Tuning a nanobody against a Serratia DUF1801 domain-containing protein

The site on this DUF1801 domain-containing protein from Serratia posed a problem of mixed chemistry. It was a largely helical surface where small hydrophobic side chains lay among charged and polar ones, so a binder had to cover the nonpolar patch while leaving the nearby charges paired or solvated. Everything said here about structures and outcomes was computed, and none of it was measured.

Target sequence: MVQQVRRIAAACGNGVTESVKYGGIMFAHSQFFCGVFAYRHHVTVEFGHGYRLADSHNQLEGSGQYRRHIKLHSPAEVKSKHLADYIQQAYALTTG

Starting nanobody: EVQLVESGGGLVQAGGSLRLSCVASGIGSDVGSMAWYRQPPGNERDWVATIIDDNTYYADSVKGRFTVSRDNAKNTLYLQMNSLEPEDTATYYCWDFLNDIWGQGTLVTVSS

Predicted structure:
């Protein structure tokens, strides 16, 4: 699951960098747009500005003011939860 | 299992147009989450464009000139390249980033 998230982030455009922070991998294009964190039974993708994302597929979780996340319990959920769409939206916020 | 075959490359004069195809085959293949990359001679692969479902995204260097489309019935991704410049000379690859599968590439040469 983590490798699928890394590939999606790379496919968003030029200039995506990775860094290991906070026990996971953070993705940046001039600024951080998401992170991926592996746990024993799932992977969590965190969006620092998740409140700005369009939740067209009703997959965003979190009740805080700014942050949202998506939990992945299997590799098939990467596609079924439309993860690529949310990551691309987060990337797009960095290009404005 | 999943295979990608690019075609449509060739020699074209500056200002000309070409349409590249990427045919996906194999169990689990589709063209809903795909990218185009290019590798100029002697250089690294550069991102060109990405399609995620119905949304398309382009590198600044190709915006307004290149268009990605797909035909789901043929399981085929297209890259329409207009107003070609010598700087567009490269081997063009399609990438299924969900399955991590690359095509073998198709060479585009743009002459001045």
């Amino acid at each position: 699951m983590v490798q699928q998230v890394r590939r999606i982030a790379a496919a968003c455009g030029n200039g995506v960098t990775e860094s290991v922070k906070y026990g996971g991998i953070m993705f940046a294009h001039s600024q951080f747009f998401c992170g991926v964190f592996a746990y024993r039974h799932h992977v969590t993708v965190e969006f620092g500005h998740g409140y700005r994302l369009a939740d067209s597929h009703n997959q965003l979780e979190g009740s805080g003011q700014y942050r949202r996340h998506i939990k992945l319990h299997s590799p098939a959920e990467v596609k079924s939860k439309h993860l690529a769409d949310y990551i691309q939206q987060a990337y797009a916020l960095t290009t404005g | 299992e999943v295979q990608l075959v690019e075609s449509g490359g060739g020699l074209v004069q500056a200002g000309g147009s070409l349409r590249l195809s990427c045919v996906a085959s194999g169990i689990g293949s589709d063209v809903g989450s795909m990218a185009w990359y290019r590798q100029p001679p002697g250089n690294e692969r550069d991102w060109v464009a990405t399609i995620i479902d119905d949304n398309t995204y382009y590198a600044d260097s190709v915006k307004g000139r290149f268009t990605v489309s797909r035909d789901n019935a043929k399981n085929t991704l297209y890259l329409q390249m207009n107003s070609l410049e010598p700087e567009d000379t490269a081997t063009y690859y399609c990438w299924d980033f969900l399955n991590d599968i690359w095509g073998q590439g198709t060479l585009v040469t743009v002459s001045s």

Residues are numbered sequentially along each chain, without an antibody numbering scheme. In the starting model, the nanobody's CDR3 residues W95, F97, L98 and D100 gathered around target R7, I8 and A11, with the backbones of F97 and L98 hydrogen bonding to R7. In CDR2, T50 bonded to the backbone of target A11, I52 lay against A84 and Q88, and Y57 also met Q88. D30 in CDR1 formed a salt bridge with target K79. From the framework, Y37 bonded to the backbone of target A10, and W47 covered the target loop from C12 to N14.

Each mutant was compared with its parent, the best design up to that point. All replacements were in the nanobody.

1. D30N/I52P/F97L was predicted to be severely damaging. The model could no longer place the nanobody reliably. The replacements removed the charge that had paired with target K79, put proline where isoleucine had met A84 and Q88, and took away the ring over I8 and A11. Any of these could have been responsible.

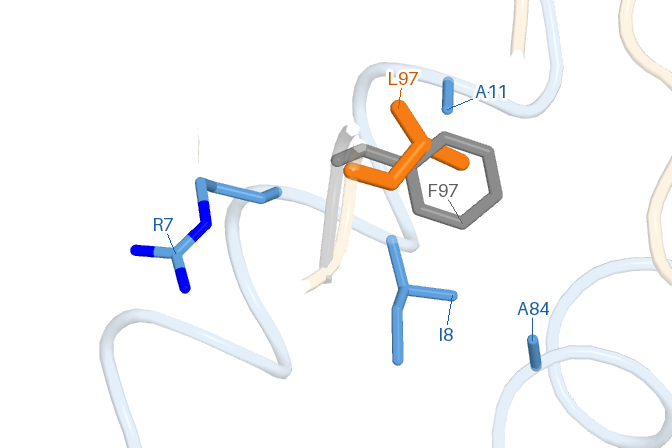
F97L overlaid on the parent's pose, with the old side chain in gray, the new one in orange and target R7, I8, A11 and A84 in blue. Dashes in these pictures mark polar contacts in a single prediction; the text counts only contacts that most of the models share.

2. S33Y/L98I outperformed the parent in silico and was carried forward. In CDR1, S33 had made no lasting contact, whereas tyrosine reached target K79 and A84. I98 kept the backbone bond to target R7 and the contact with I8 while adding K79, and the nanobody's T50 settled against A11. Both new side chains could plausibly cover the aliphatic stem of the lysine, though their contributions were not separated.

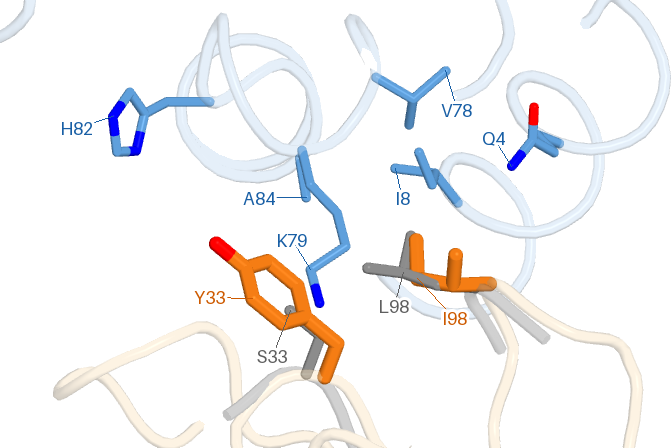
S33Y and L98I with target Q4, I8, V78, K79, H82 and A84.

3. Y33S/W95K was far less likely to bind, by the model, and yielded no dependable complex. Serine at 33 had been compatible with the starting pose, so suspicion fell mainly on W95K. It exchanged a broad ring lying against target R7 and A11 for a positive charge that the arginine would be expected to repel.

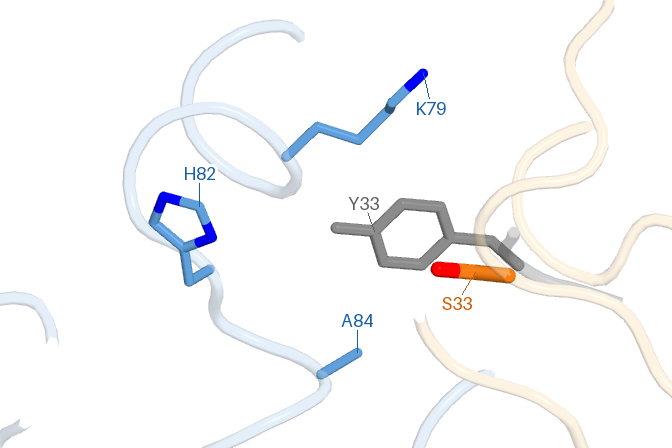
Y33S superimposed on the parent's pose, beside target K79, H82 and A84.

4. T50S/N99S underperformed badly in silico, leaving the binding geometry uncertain. T50 had both bonded to and rested against target A11, while N99 in CDR3 had only grazed R7. Serine keeps threonine's hydroxyl but lacks its methyl, so a small hydrophobic contact may have mattered, although an effect of N99S on the loop could not be excluded.

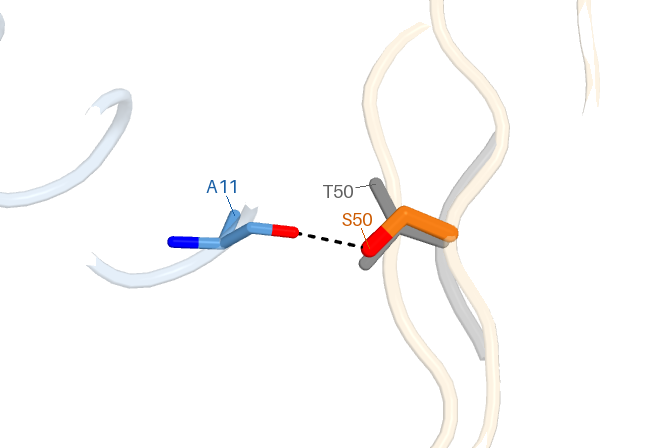
T50S next to target A11.

5. F97W/I98V/N99Y was predicted to be highly damaging. No convincing arrangement emerged with these consecutive CDR3 positions altered. In the parent, F97 and I98 had covered target I8 while their backbones held R7. A larger ring, a shorter aliphatic side chain and a bulky neighbor may together have spoiled that fit.

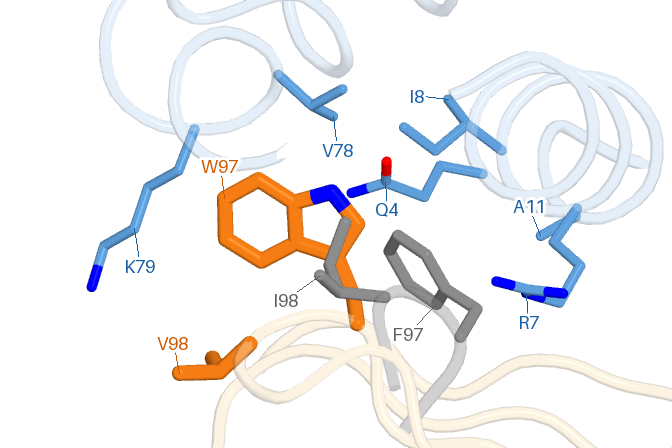
F97W and I98V among target Q4, R7, I8, A11, V78 and K79.

6. Y33E/A59I was predicted to be tolerated, coming out about level with the parent, which was retained. Glutamate only brushed target K79 and A84, where tyrosine had lain closely, and the nanobody's T50 lost its nonpolar contact with A11. Position 59 stayed marginal to target N14. A negative charge near K79 may have offset the lost contacts.

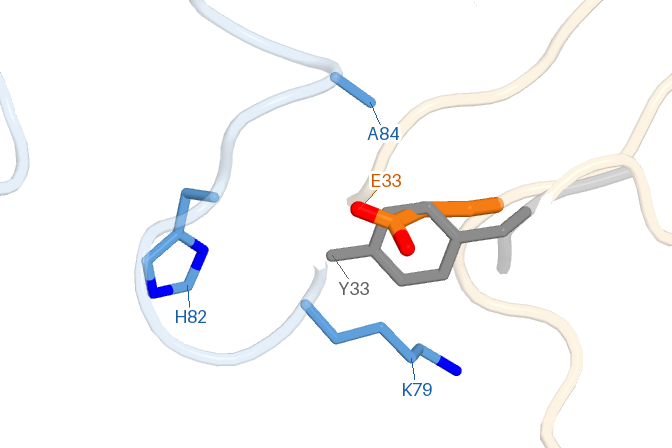
Y33E with target K79, H82 and A84.

7. With F97D/D100Y, the nanobody became much less likely to bind, by the model, and had no well-defined position. A carboxylate in place of the ring over target I8 and A11 would be costly to bury. D100Y also removed an acid from beside target R7, so both replacements had plausible chemical penalties.

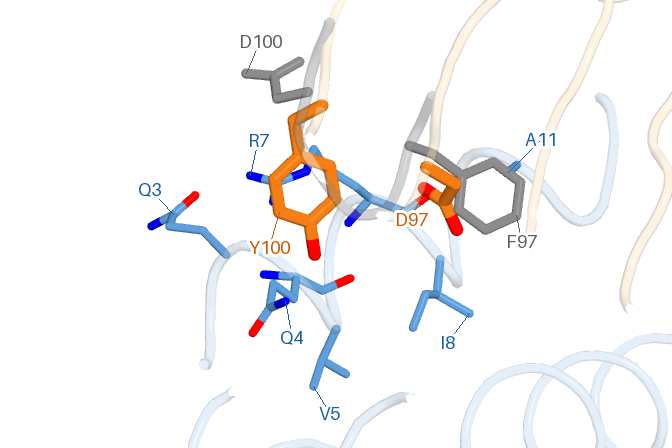
F97D and D100Y laid over the parent's pose, with target Q3, Q4, V5, R7, I8 and A11.

8. D53E/N99E was predicted to be advantageous, and this mutant became the parent. In CDR2, D53 had scarcely reached target H82, but glutamate, longer by a methylene, formed a hydrogen bond to it. E99 remained at the fringe of target R7. The new bond was the visible explanation, though extra negative charge near a basic patch may also have helped.

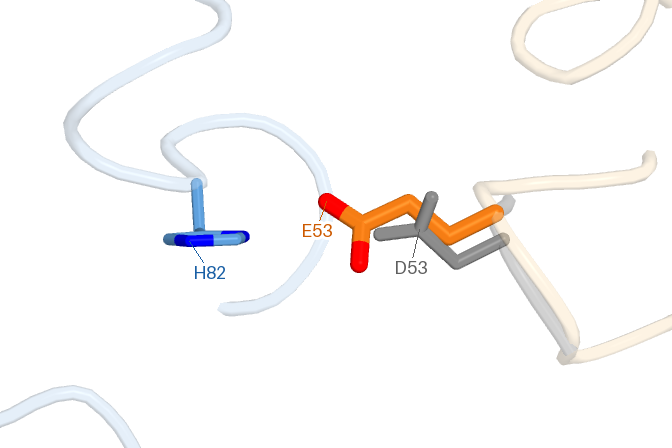
D53E beside target H82.

9. G28P/Y33L/N55I fell far below the parent in silico and could not be positioned with confidence. Leucine replaced the ring that had met target K79 and A84. G28 and N55 had been only peripheral to target K79 and D85, respectively, but glycine and asparagine often support turns that proline and isoleucine accommodate poorly.

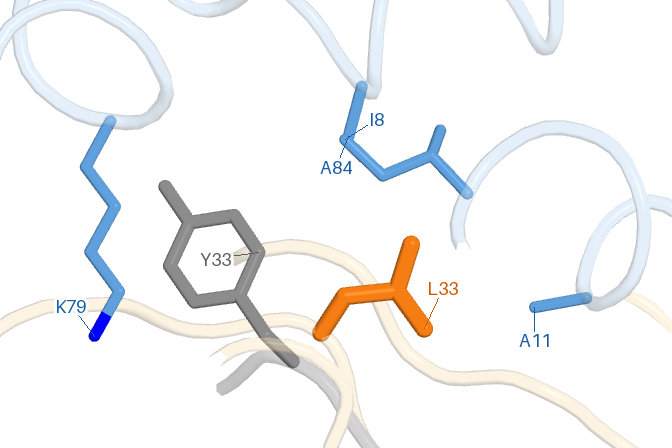
Y33L mapped onto the parent's pose, near target I8, A11, K79 and A84.

10. Y33R/Y57N was strongly damaging in the prediction. R33 made only glancing contact with target K79, H82 and A84, and N57 traded the contact with Q88 for a bond to the C12 backbone. The nanobody also lost the D30 salt bridge to K79, the E53 bond to H82 and the W95 contact with A11, while E53 came close to the like-charged target D85. New links from its G28 backbone and E99 to K79 did not compensate. A positive charge beside that lysine may have driven the rearrangement.

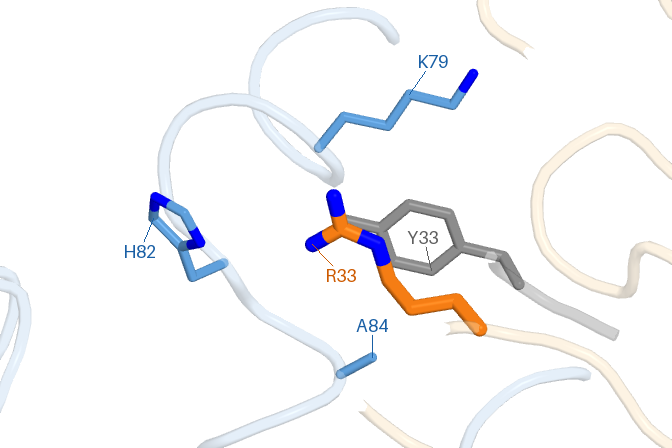
Y33R with target K79, H82 and A84.

11. Y33F/I52V/Y57R underperformed in silico. F33 still lay against target K79 and A84, and V52 against A84 and Q88. R57 kept the contact with Q88 and added target Y91 and a bond to the C12 backbone. The contacts therefore did not explain the decline, and a more extensive set of them was no guarantee of improvement.

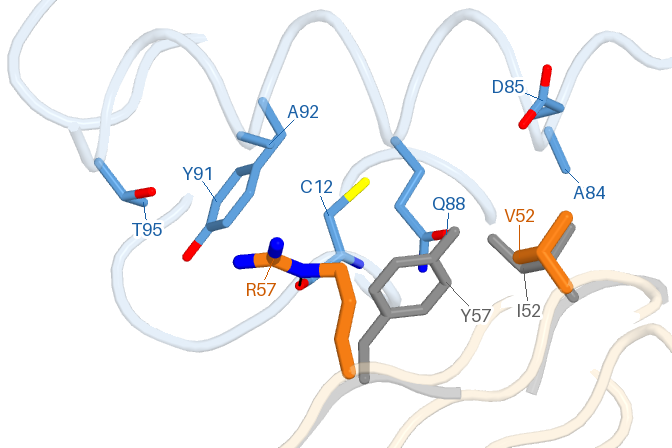
I52V and Y57R with target residues including C12, A84, Q88 and Y91.

12. G28V/D30P/Y33I left the nanobody far less likely to bind, by the model. No trustworthy complex was found. CDR1 had lost both the acid and the ring that engaged target K79, and valine and proline probably restricted the shapes available to its backbone as well.

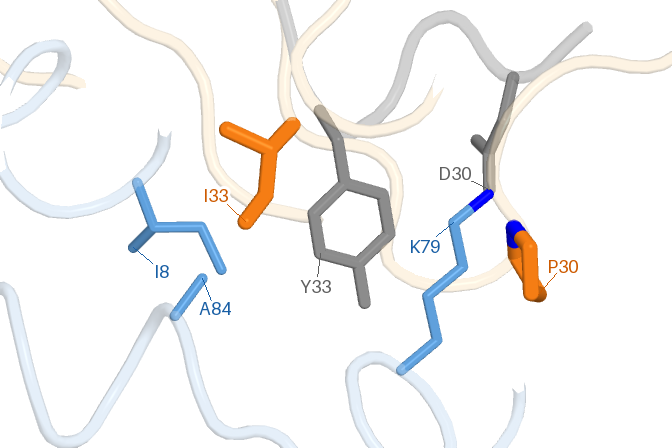
D30P and Y33I overlaid on the parent's pose, with target I8, K79 and A84.

13. I52V/D100E was predicted to be very damaging, with no settled binding mode despite the conservative chemistry. Valine at 52 had preserved the contacts with target A84 and Q88 in mutant 11. That pointed tentatively to the lengthening of D100, which had rested against target R7, or to the combination.

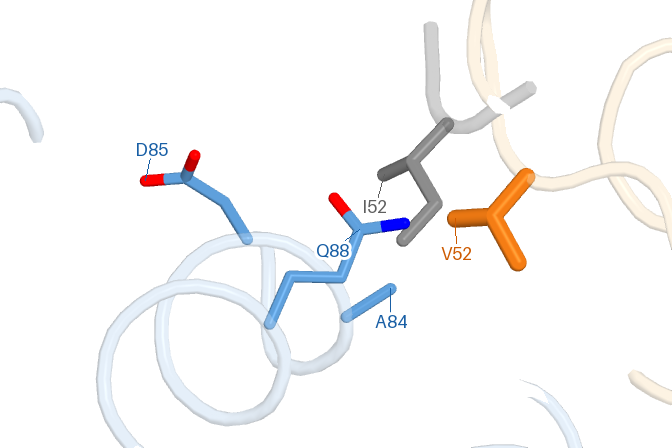
I52V near target A84, D85 and Q88.

14. Y57S/F97G underperformed by a wide margin in silico, and its placement was unreliable. The rings that had covered target Q88 and the I8 and A11 patch were both gone. Glycine may also have loosened the stretch of CDR3 backbone that bonded to target R7.

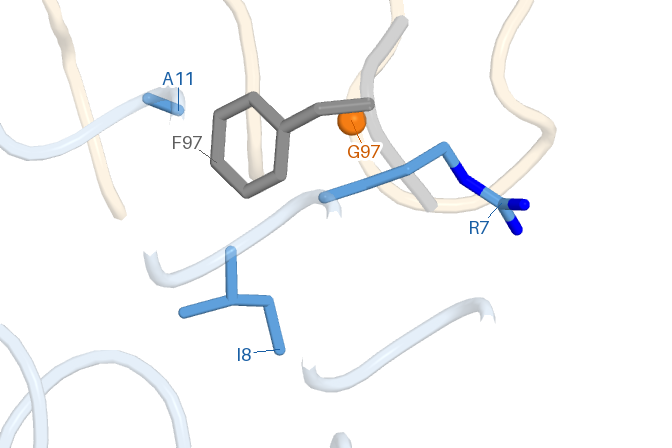
F97G set onto the parent's pose, beside target R7, I8 and A11.

15. For Y33S/I98T, binding was much less likely, by the model, and no clear pose survived. The positions changed in mutant 2 now both held small polar residues. This presumably stripped nonpolar cover from target I8, K79 and A84, since threonine has isoleucine's branching but much less of its hydrophobic surface.

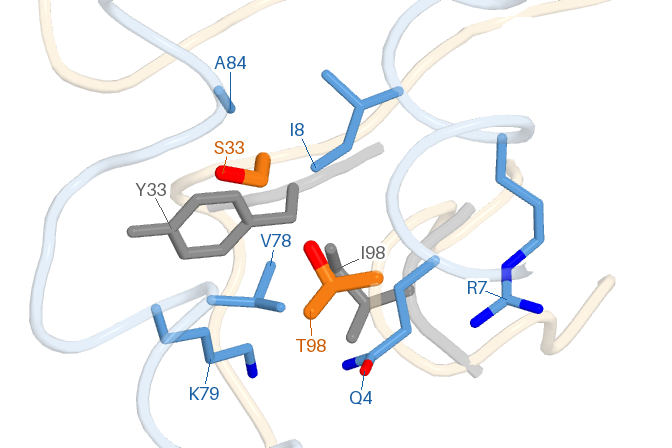
Y33S and I98T with target Q4, R7, I8, V78, K79 and A84.

16. Y33F/T50S was predicted to be markedly damaging. F33 maintained the contacts with target K79 and A84, and S50 kept the bond to the A11 backbone but no longer nestled against that residue. This echoed mutant 4 in suggesting a role for the threonine methyl. However, the same contact had been lost without net cost in mutant 6, and the missing tyrosine hydroxyl may also have counted.

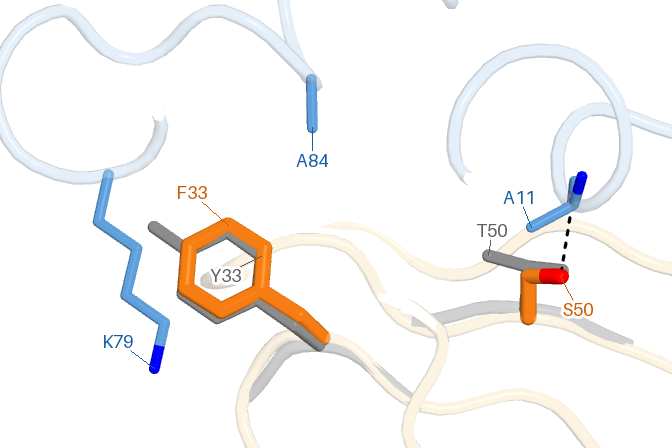
Y33F and T50S with target A11, K79 and A84.

17. E53S/N55A greatly underperformed the parent in silico. Neither new side chain held a persistent contact, so the hydrogen bond to target H82 and the faint approach to D85 both disappeared. Taken with mutant 8, this supported the inference that reaching H82 was valuable, though N55A might also have disturbed CDR2.

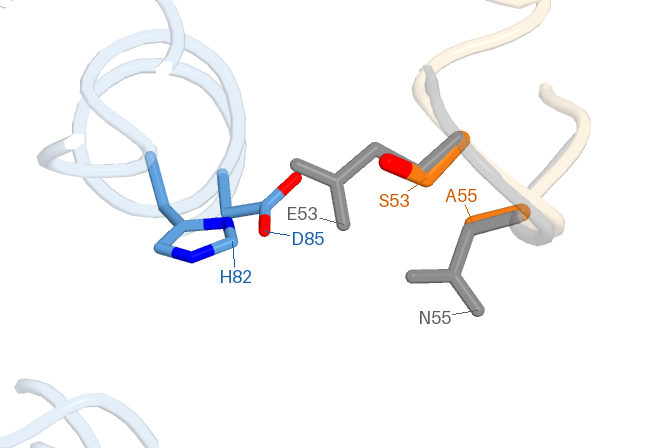
E53S and N55A near target H82 and D85.

18. N55T/E99K was less likely to bind, by the model. T55 lost a marginal contact with target D85. At 99, an acid on the edge of target R7 became a lysine close to target K79, making charge repulsion a reasonable explanation.

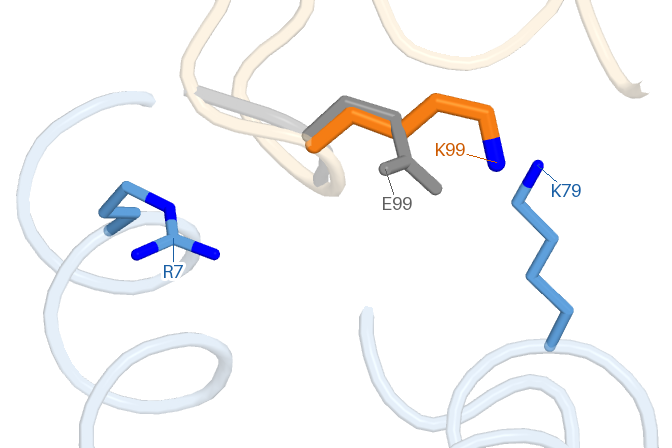
E99K with target R7 and K79.

19. S29A/M34I/T56V was predicted to be advantageous and was kept. None of these CDR1 and CDR2 positions engaged the target consistently before or after, so contacts did not account for the gain. Better internal support for the loops was possible but remained conjecture.

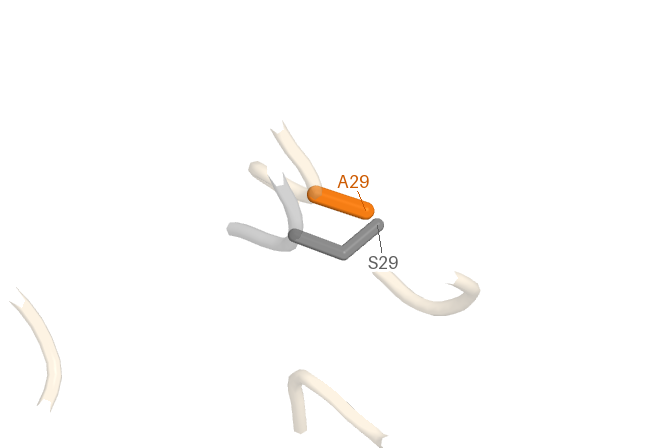
S29A, with no target residue near enough to be drawn.

Mutant 19 was the best design overall and far outperformed the starting nanobody in silico, with a confidently modelled interface. It carried S29A/S33Y/M34I/D53E/T56V/L98I/N99E.

Final nanobody: EVQLVESGGGLVQAGGSLRLSCVASGIGADVGYIAWYRQPPGNERDWVATIIEDNVYYADSVKGRFTVSRDNAKNTLYLQMNSLEPEDTATYYCWDFIEDIWGQGTLVTVSS

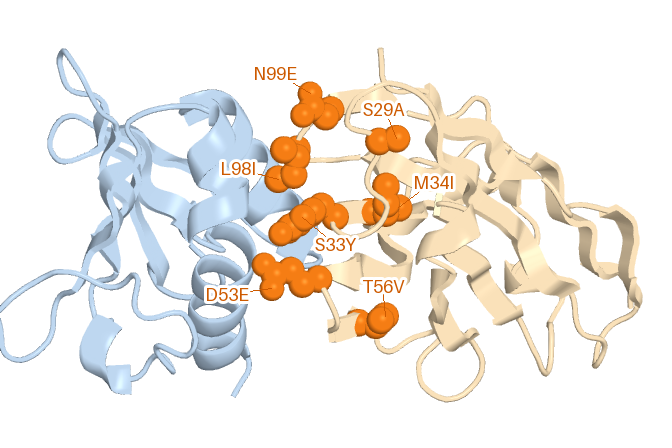
The final complex, with the target in pale blue, the nanobody in pale orange and side chains that differ from the start as orange spheres.

The predictions favored a hydrophobic center over target R7, I8 and A11. In the nanobody, this meant aromatic W95 and F97, aliphatic I98 and the small, hydrogen-bonding T50, with the CDR3 backbone holding R7 and D100 alongside it. W47, never varied, covered the adjoining target loop, while I52 and Y57 supplied aliphatic and aromatic surface toward target A84 and Q88. Tyrosine at 33 suited target K79 and A84, although glutamate was tolerated there in one combination. Around the rim, the model preferred acids: D30 for target K79, the longer E53 for target H82, and perhaps E99 near the basic patch.

The predictions disfavored mutants that placed positive charge near target R7 or K79, shrank the central side chains or made them polar, or introduced proline into CDR1 or CDR2. Even conservative replacements at 50, 52 and 100 appeared only in mutants that underperformed. Because replacements always came in groups, each preference for a single position remains an inference.